# Designing a nanobody against a DUF721 domain-containing protein

Target, a DUF721 domain-containing protein from Patescibacteria bacterium: MLDIKTLLEKTIKKHGFNKKIAEKKVKEVFSQVVEQLFDKGLAYRVKPMNIKEGYLTVASLSDSSIEQIKIKEAKIISKINQELGEDIVKNIKYLS

Starting nanobody, numbered sequentially along its chain: EVQLVESGGGLVQAGGSLRLSCVASGIISSDGAMAWYRQPPGNERDWVATILYLGTRYADSVKGRFTVSRDNAKNTLYLQMNSLEPEDTATYYCWDAKRDIWGQGTLVTVSS

Modelled complex:
Amino acid sequence: MLDIKTLLEKTIKKHGFNKKIAEKKVKEVFSQVVEQLFDKGLAYRVKPMNIKEGYLTVASLSDSSIEQIKIKEAKIISKINQELGEDIVKNIKYLS
Amino acid sequence: EVQLVESGGGLVQAGGSLRLSCVASGIISSDGAMAWYRQPPGNERDWVATILYLGTRYADSVKGRFTVSRDNAKNTLYLQMNSLEPEDTATYYCWDAKRDIWGQGTLVTVSS
């Protein structure tokens, strides 16, 4: 007999695990897209941190790297969402 | 097949204003990213402004003077250009990031 509390705990655990996997995939795709559109150097200097409510938080080693990303921001977001198959990334937030 | 058509370009004196329009011949993504680029005579195409799902971005050279917006009911992206300078002279292109398509461009000439 399935206990309601046990079922709820399994659902929560599965949801938390799937969220971590999805976030890891978003971050991997971001770095791949930056490398494709620019180069490995820029992909190294701009680090994806997390995604929350459609905002992908990105840390940068330099302000010039942030400005390069902004030039192609629309393309970066479009390519990430195309790879993921849904519109997960809606904006990018920068930490410097 | 979706096509983008820019309009609103022309000759304007420095300090003047123009509003560019980019009309899609089909349904554009209301949530998709779109952008304006410009190509000055004899130069490469430069980024101007982007409208995102959640917000807008501007090149430093146009901040405070240009405003990007869209009207999804009309399938139209706008660029309001104020305080125009001769350095703003260029062919302006709109771009749909999701479909990776460009318009034909509209020429803006700013005289001193």

All structures and binding changes here are computer predictions, not measurements.

## Round 1: L52V

Could L52V, in CDR2, cost the binder some of its predicted grip on the target?

Result: No, the modelled grip tightens, and this variant becomes the baseline. Valine keeps leucine's contacts with the target's I77 and N91. Elsewhere, binder L54 and K98 gain backbone hydrogen bonds to target Y55 and S78, respectively, and binder R57 now touches target Y94. The shorter hydrophobic side chain may let the two surfaces settle closer together.

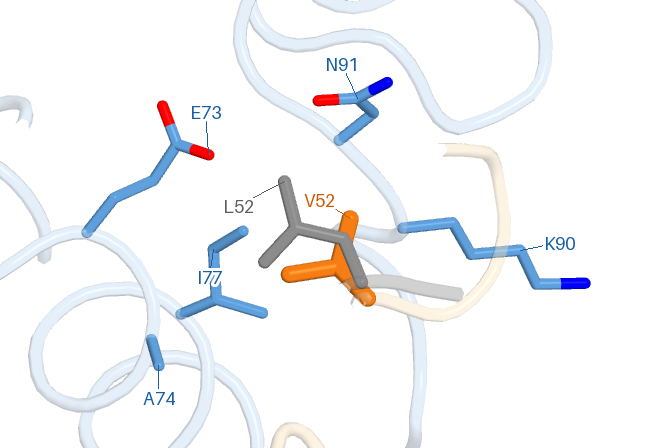
L52V near target I77 and N91, with the old side chain in gray, the new one in orange and target residues in blue. Only one of the repeated predictions is pictured each time, with dashes for its possible hydrogen bonds; a bond that most other predictions lack is treated as absent in the text.

## Round 2: L54F

Classify the predicted effect of L54F, in CDR2, on affinity: enhancing, neutral or detrimental?

Result: Strongly detrimental in the prediction, which finds no reliable binding arrangement. The binder's L54 rests against target Y55 and K90, while its backbone hydrogen-bonds to both and to N91. A rigid aromatic ring may not fit without disturbing those bonds. The baseline keeps leucine.

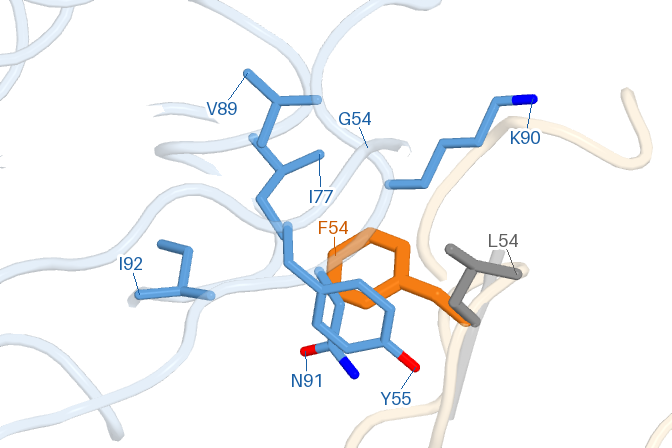
L54F laid onto the baseline's pose, near target Y55, K90 and N91.

## Round 3: G55D

Pick the right word for the predicted binding of the CDR2 variant G55D: stronger or weaker?

Result: Much weaker in the model, with no dependable placement on the target. Binder G55 only grazes target N91, so lost contacts do not explain this. The loop may need glycine's backbone freedom, or there may be no room for a side chain. Glycine stays.

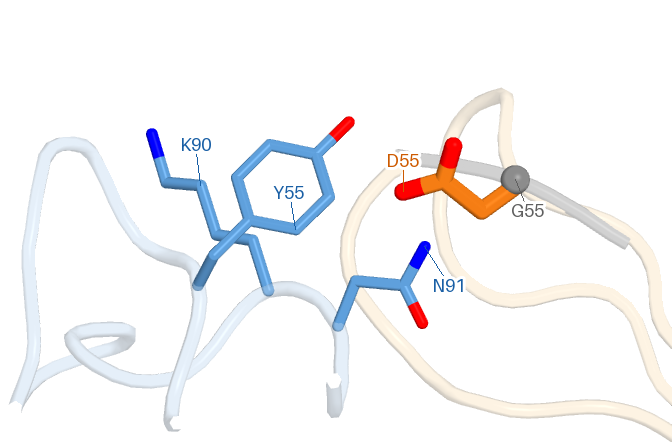
G55D superimposed on the baseline's pose, beside target Y55, K90 and N91.

## Round 4: V52N

Say what V52N, in CDR2, is expected to do to the interaction with the target.

Result: It greatly loosens the predicted interaction, leaving the docking uncertain. Binder V52 sits against target I77 and N91. Asparagine puts a polar amide beside the hydrophobic I77, where it may shed water without finding hydrogen-bond partners. Valine is retained.

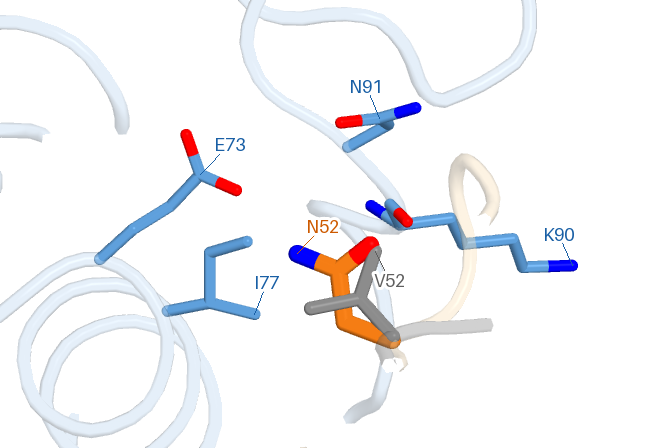
V52N placed on the baseline's pose, near target I77 and N91.

## Round 5: R57F and K98Q

Could R57F in CDR2, together with K98Q in CDR3, weaken the binder's modelled hold?

Result: Yes, the predicted hold loosens sharply, and no convincing complex forms. Binder R57 lies along target K70, E73 and Y94, forms a salt bridge with E73, and hydrogen-bonds to N91 and the I92 backbone. Phenylalanine can supply none of those polar links. Binder K98 bonds to target S78 through its backbone, which glutamine could also do. The arginine is therefore the likelier loss, though the pair cannot be separated. Neither substitution is kept.

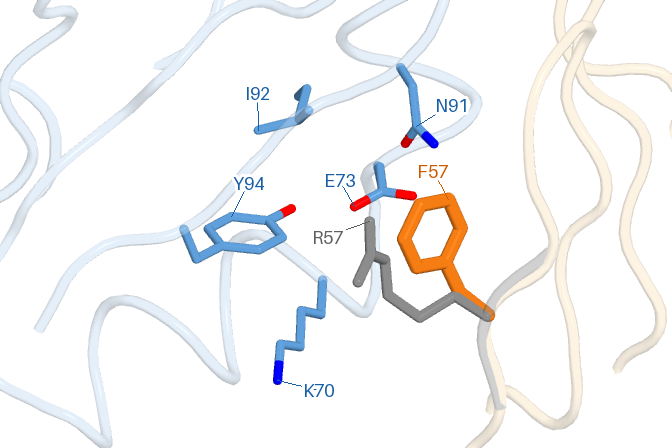
R57F overlaid on the baseline's pose, among target K70, E73, N91, I92 and Y94.

## Round 6: Y53G

Is Y53G, in CDR2, predicted to be enhancing, neutral or detrimental for affinity?

Result: Highly detrimental to computed affinity, and the binder's position becomes unclear. In the baseline, binder Y53 leans on K90 in a target loop. Glycine removes that side-chain contact and may also make CDR2 too flexible. The baseline is unchanged.

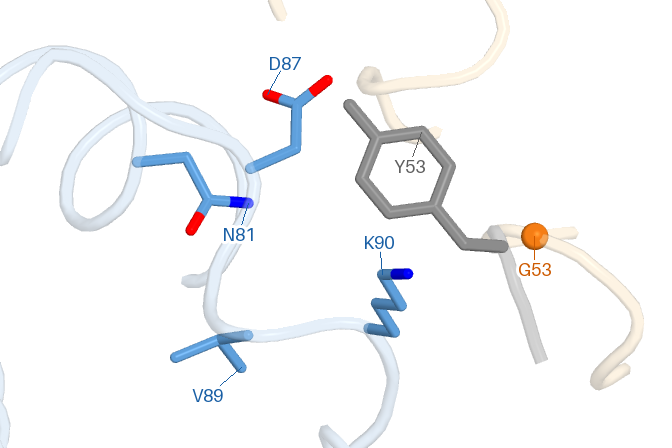
Y53G laid onto the baseline's pose, near target D87 and K90.

## Round 7: V52I and L54Y

Which word fits the predicted binding with both V52I and L54Y in CDR2: stronger or weaker?

Result: Far weaker, with no trustworthy complex predicted. Isoleucine adds a carbon where binder V52 meets target I77 and N91, and tyrosine puts a ring where binder L54 meets target Y55 and K90. Round 2 makes the ring a plausible culprit, but neither substitution is tested alone. Both are dropped.

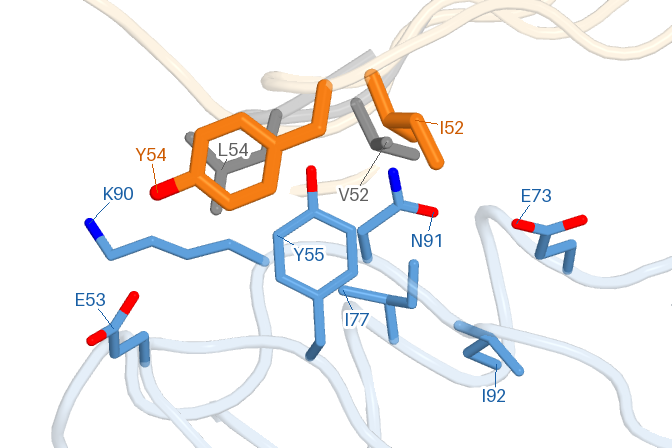
V52I and L54Y with target Y55, I77, K90 and N91.

## Round 8: A97V

Say what A97V, in CDR3, does to the modelled interaction.

Result: It loosens the predicted interaction severely, and the model cannot place the binder with confidence. Binder A97 touches A74 on a target helix. Two alanines can approach very closely, so valine's extra methyl groups probably crowd the contact. Alanine stays.

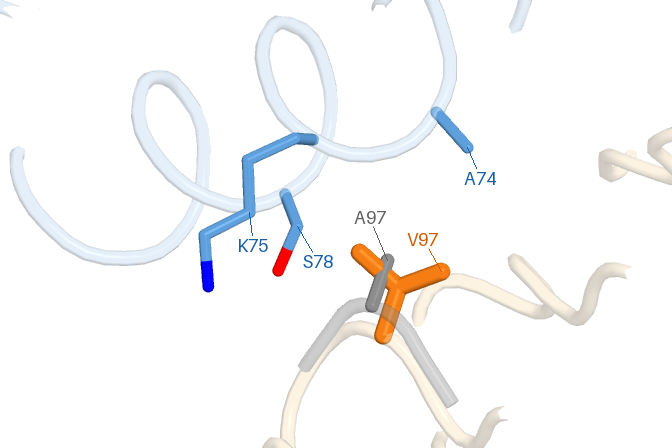
A97V beside target A74, K75 and S78.

## Round 9: R57H

Could R57H, in CDR2, reduce the binder's predicted grip?

Result: Yes, the computed grip falls steeply, with no settled binding mode. Histidine can form hydrogen bonds, but it is shorter than arginine and mostly uncharged at neutral pH. It probably cannot both pair with target E73 and reach N91 and the I92 backbone. The baseline keeps R57.

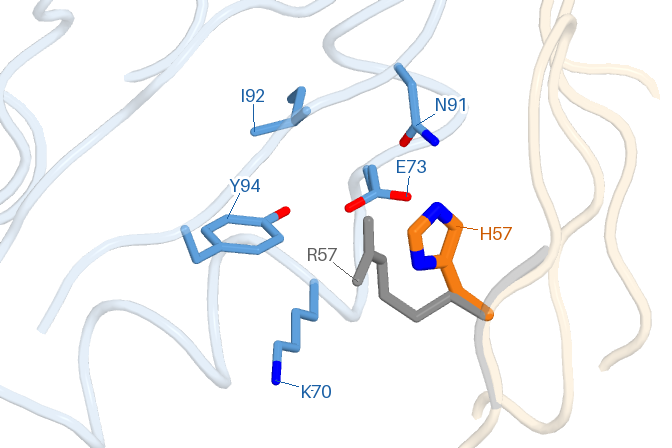
R57H superimposed on the baseline's pose, near target E73, N91 and I92.

## Round 10: T50V and K98P

Classify the predicted effect on affinity of T50V in CDR2 with K98P in CDR3: enhancing, neutral or detrimental?

Result: Very detrimental in the model, which yields no credible docking. Binder T50 contacts target A74, and valine keeps roughly its shape while removing the hydroxyl. Binder K98 makes a backbone hydrogen bond to target S78, and proline restricts the backbone and lacks an amide hydrogen. Either change could be responsible, and neither is carried forward.

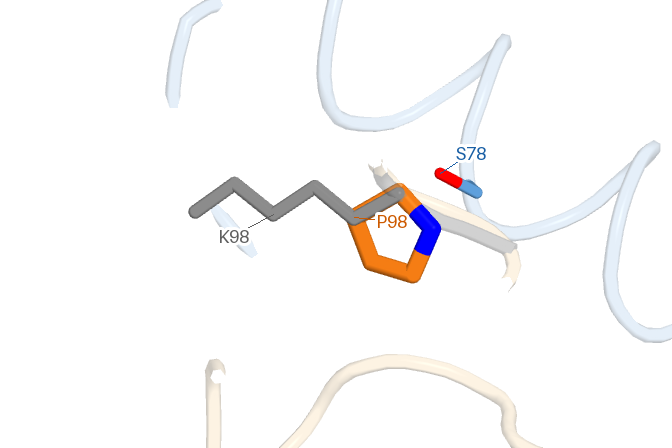
K98P placed on the baseline's pose, next to target S78.

## Round 11: L54D

Choose the word for predicted binding after L54D in CDR2: stronger or weaker?

Result: Much weaker in the prediction, with the binder's placement left in doubt. Aspartate might seem a good partner for target K90, but binder L54 lies against both that residue and target Y55. A short, charged side chain may be costly to bury there and could disrupt the adjacent backbone bonds. Leucine remains.

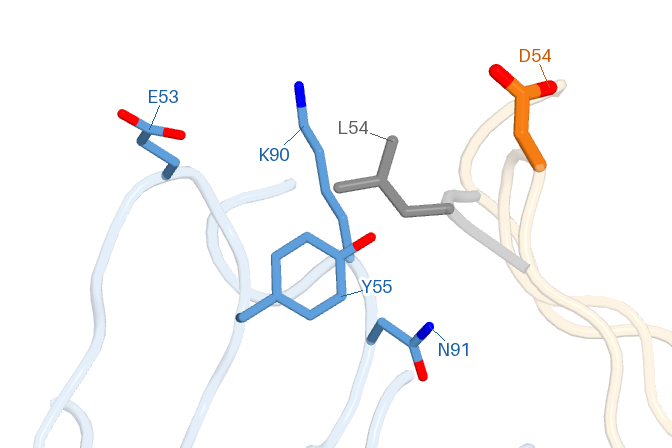
L54D overlaid on the baseline's pose, near target E53, Y55, K90 and N91.

## Round 12: R57G

Say how R57G, in CDR2, is expected to affect the interaction.

Result: It loosens the modelled interaction greatly, and no reliable complex emerges. Glycine gives up the salt bridge to target E73, the hydrogen bonds to N91 and I92, and the contacts with K70 and Y94. Since it adds no bulk, this suggests that arginine's own interactions matter. R57 stays in the baseline.

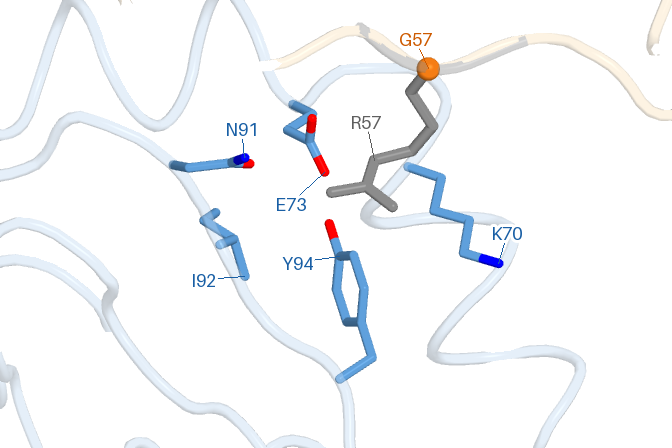
R57G laid onto the baseline's pose, among target K70, E73, N91, I92 and Y94.

## Round 13: Y53E

Could Y53E, in CDR2, cost the binder some of its predicted hold?

Result: No, the modelled hold tightens greatly, and this variant becomes the baseline. Like tyrosine, the binder's new E53 lies against target K90, but it also forms a salt bridge with it. Read alongside round 6, this suggests that the position needs a side chain that reaches the lysine, ideally one of opposite charge.

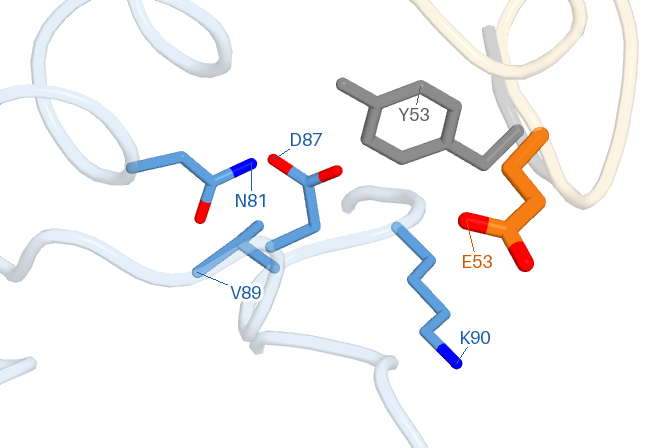
Y53E near target N81, D87, V89 and K90.

## Round 14: A33S and W95Y

Are A33S in CDR1 and W95Y in CDR3 together predicted to be enhancing, neutral or detrimental for affinity?

Result: Enhancing in the prediction, and both enter the baseline. Binder S33 keeps alanine's contact with target A74. Binder W95 touches target A74 and K75, whereas the smaller Y95 touches only K75. No new bond appears, so the contacts do not explain the gain, and neither substitution can be credited alone.

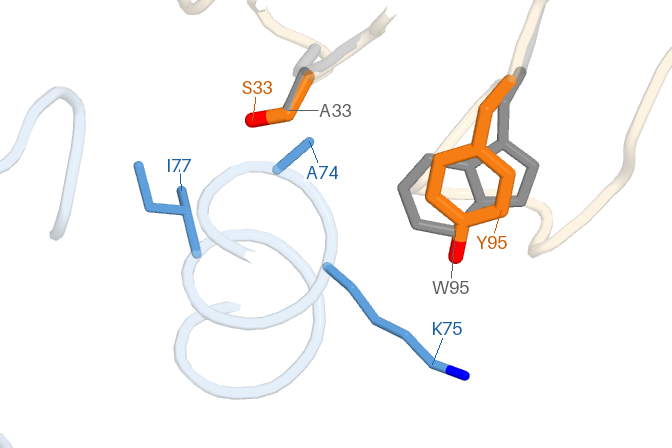
A33S and W95Y beside target A74, K75 and I77.

## Round 15: L54G

Pick the right word for the modelled binding of the CDR2 variant L54G: stronger or weaker?

Result: Weaker in the prediction, so leucine stays. Glycine preserves the backbone hydrogen bonds to target Y55, K90 and N91 but loses the side-chain contacts with Y55 and K90. Binder E53 also loses its salt bridge to target K90, while binder R57 loses its hydrogen bond to target N91 and sits close to the like-charged K70. Leucine therefore appears to help hold its neighbors in position.

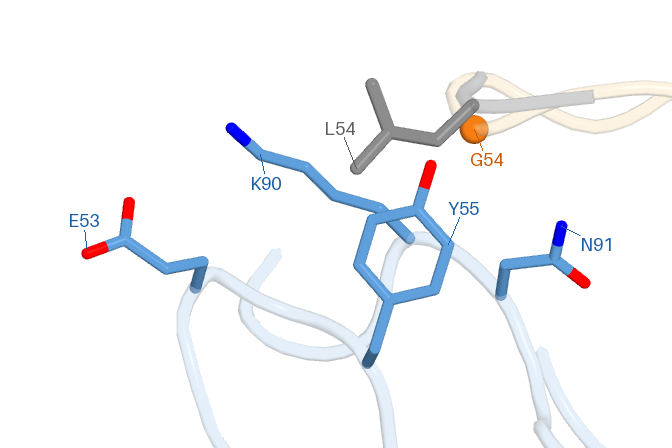
L54G near target Y55, K90 and N91.

## Round 16: G55L and A97M

Say what G55L in CDR2 and A97M in CDR3 together do to the predicted interaction.

Result: They loosen it drastically in the model, leaving no well-defined complex. Binder G55 only brushes target N91, while binder A97 meets target A74 and hydrogen-bonds to S78 through its backbone. Both small residues become bulky, so crowding is plausible, as in rounds 3 and 8, though the blame cannot be divided. Neither is kept.

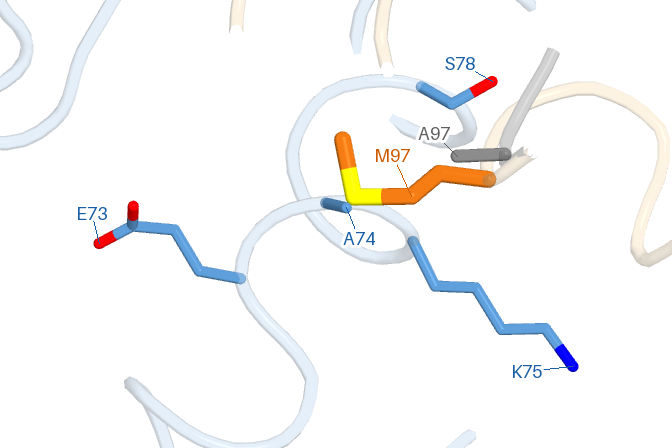
A97M superimposed on the baseline's pose, near target A74, K75 and S78.

## What the target wants from a binder

The best design is the round 14 baseline, carrying A33S, L52V, Y53E and W95Y. It is predicted to bind far better than the start, with a confidently modelled interface.

Final sequence: EVQLVESGGGLVQAGGSLRLSCVASGIISSDGSMAWYRQPPGNERDWVATIVELGTRYADSVKGRFTVSRDNAKNTLYLQMNSLEPEDTATYYCYDAKRDIWGQGTLVTVSS

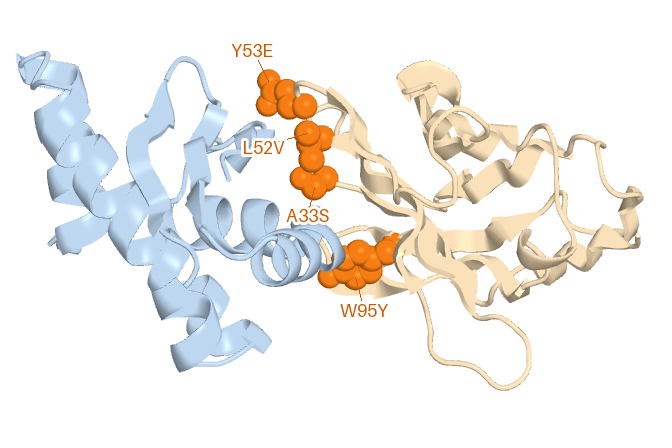
The whole final complex, with the target in pale blue, the binder in pale orange and the side chains that differ from the start as orange spheres.

In CDR2, the predictions favor a compact hydrophobic valine at 52 against target I77, and glutamate at 53 to pair with target K90. They favor leucine at 54, where the backbone bonds to target Y55, K90 and N91, and glycine at 55. Position 57 needs arginine's length and charge, apparently to link E73 on the target's helix with N91 and I92 on its strand.

Around target A74, the predictions favor small side chains, especially binder A97, and they prefer the pairing of S33 and Y95 to the original residues. Other binder contacts persist without being tested: Y37 hydrogen-bonds to the target's I71 backbone, W47 covers K70 and I71, and D100 forms a salt bridge with K75.

The predictions argue against a polar amide at binder position 52, glycine at 53, an aromatic ring, aspartate or glycine at 54, added bulk at 55 or 97, and giving up R57.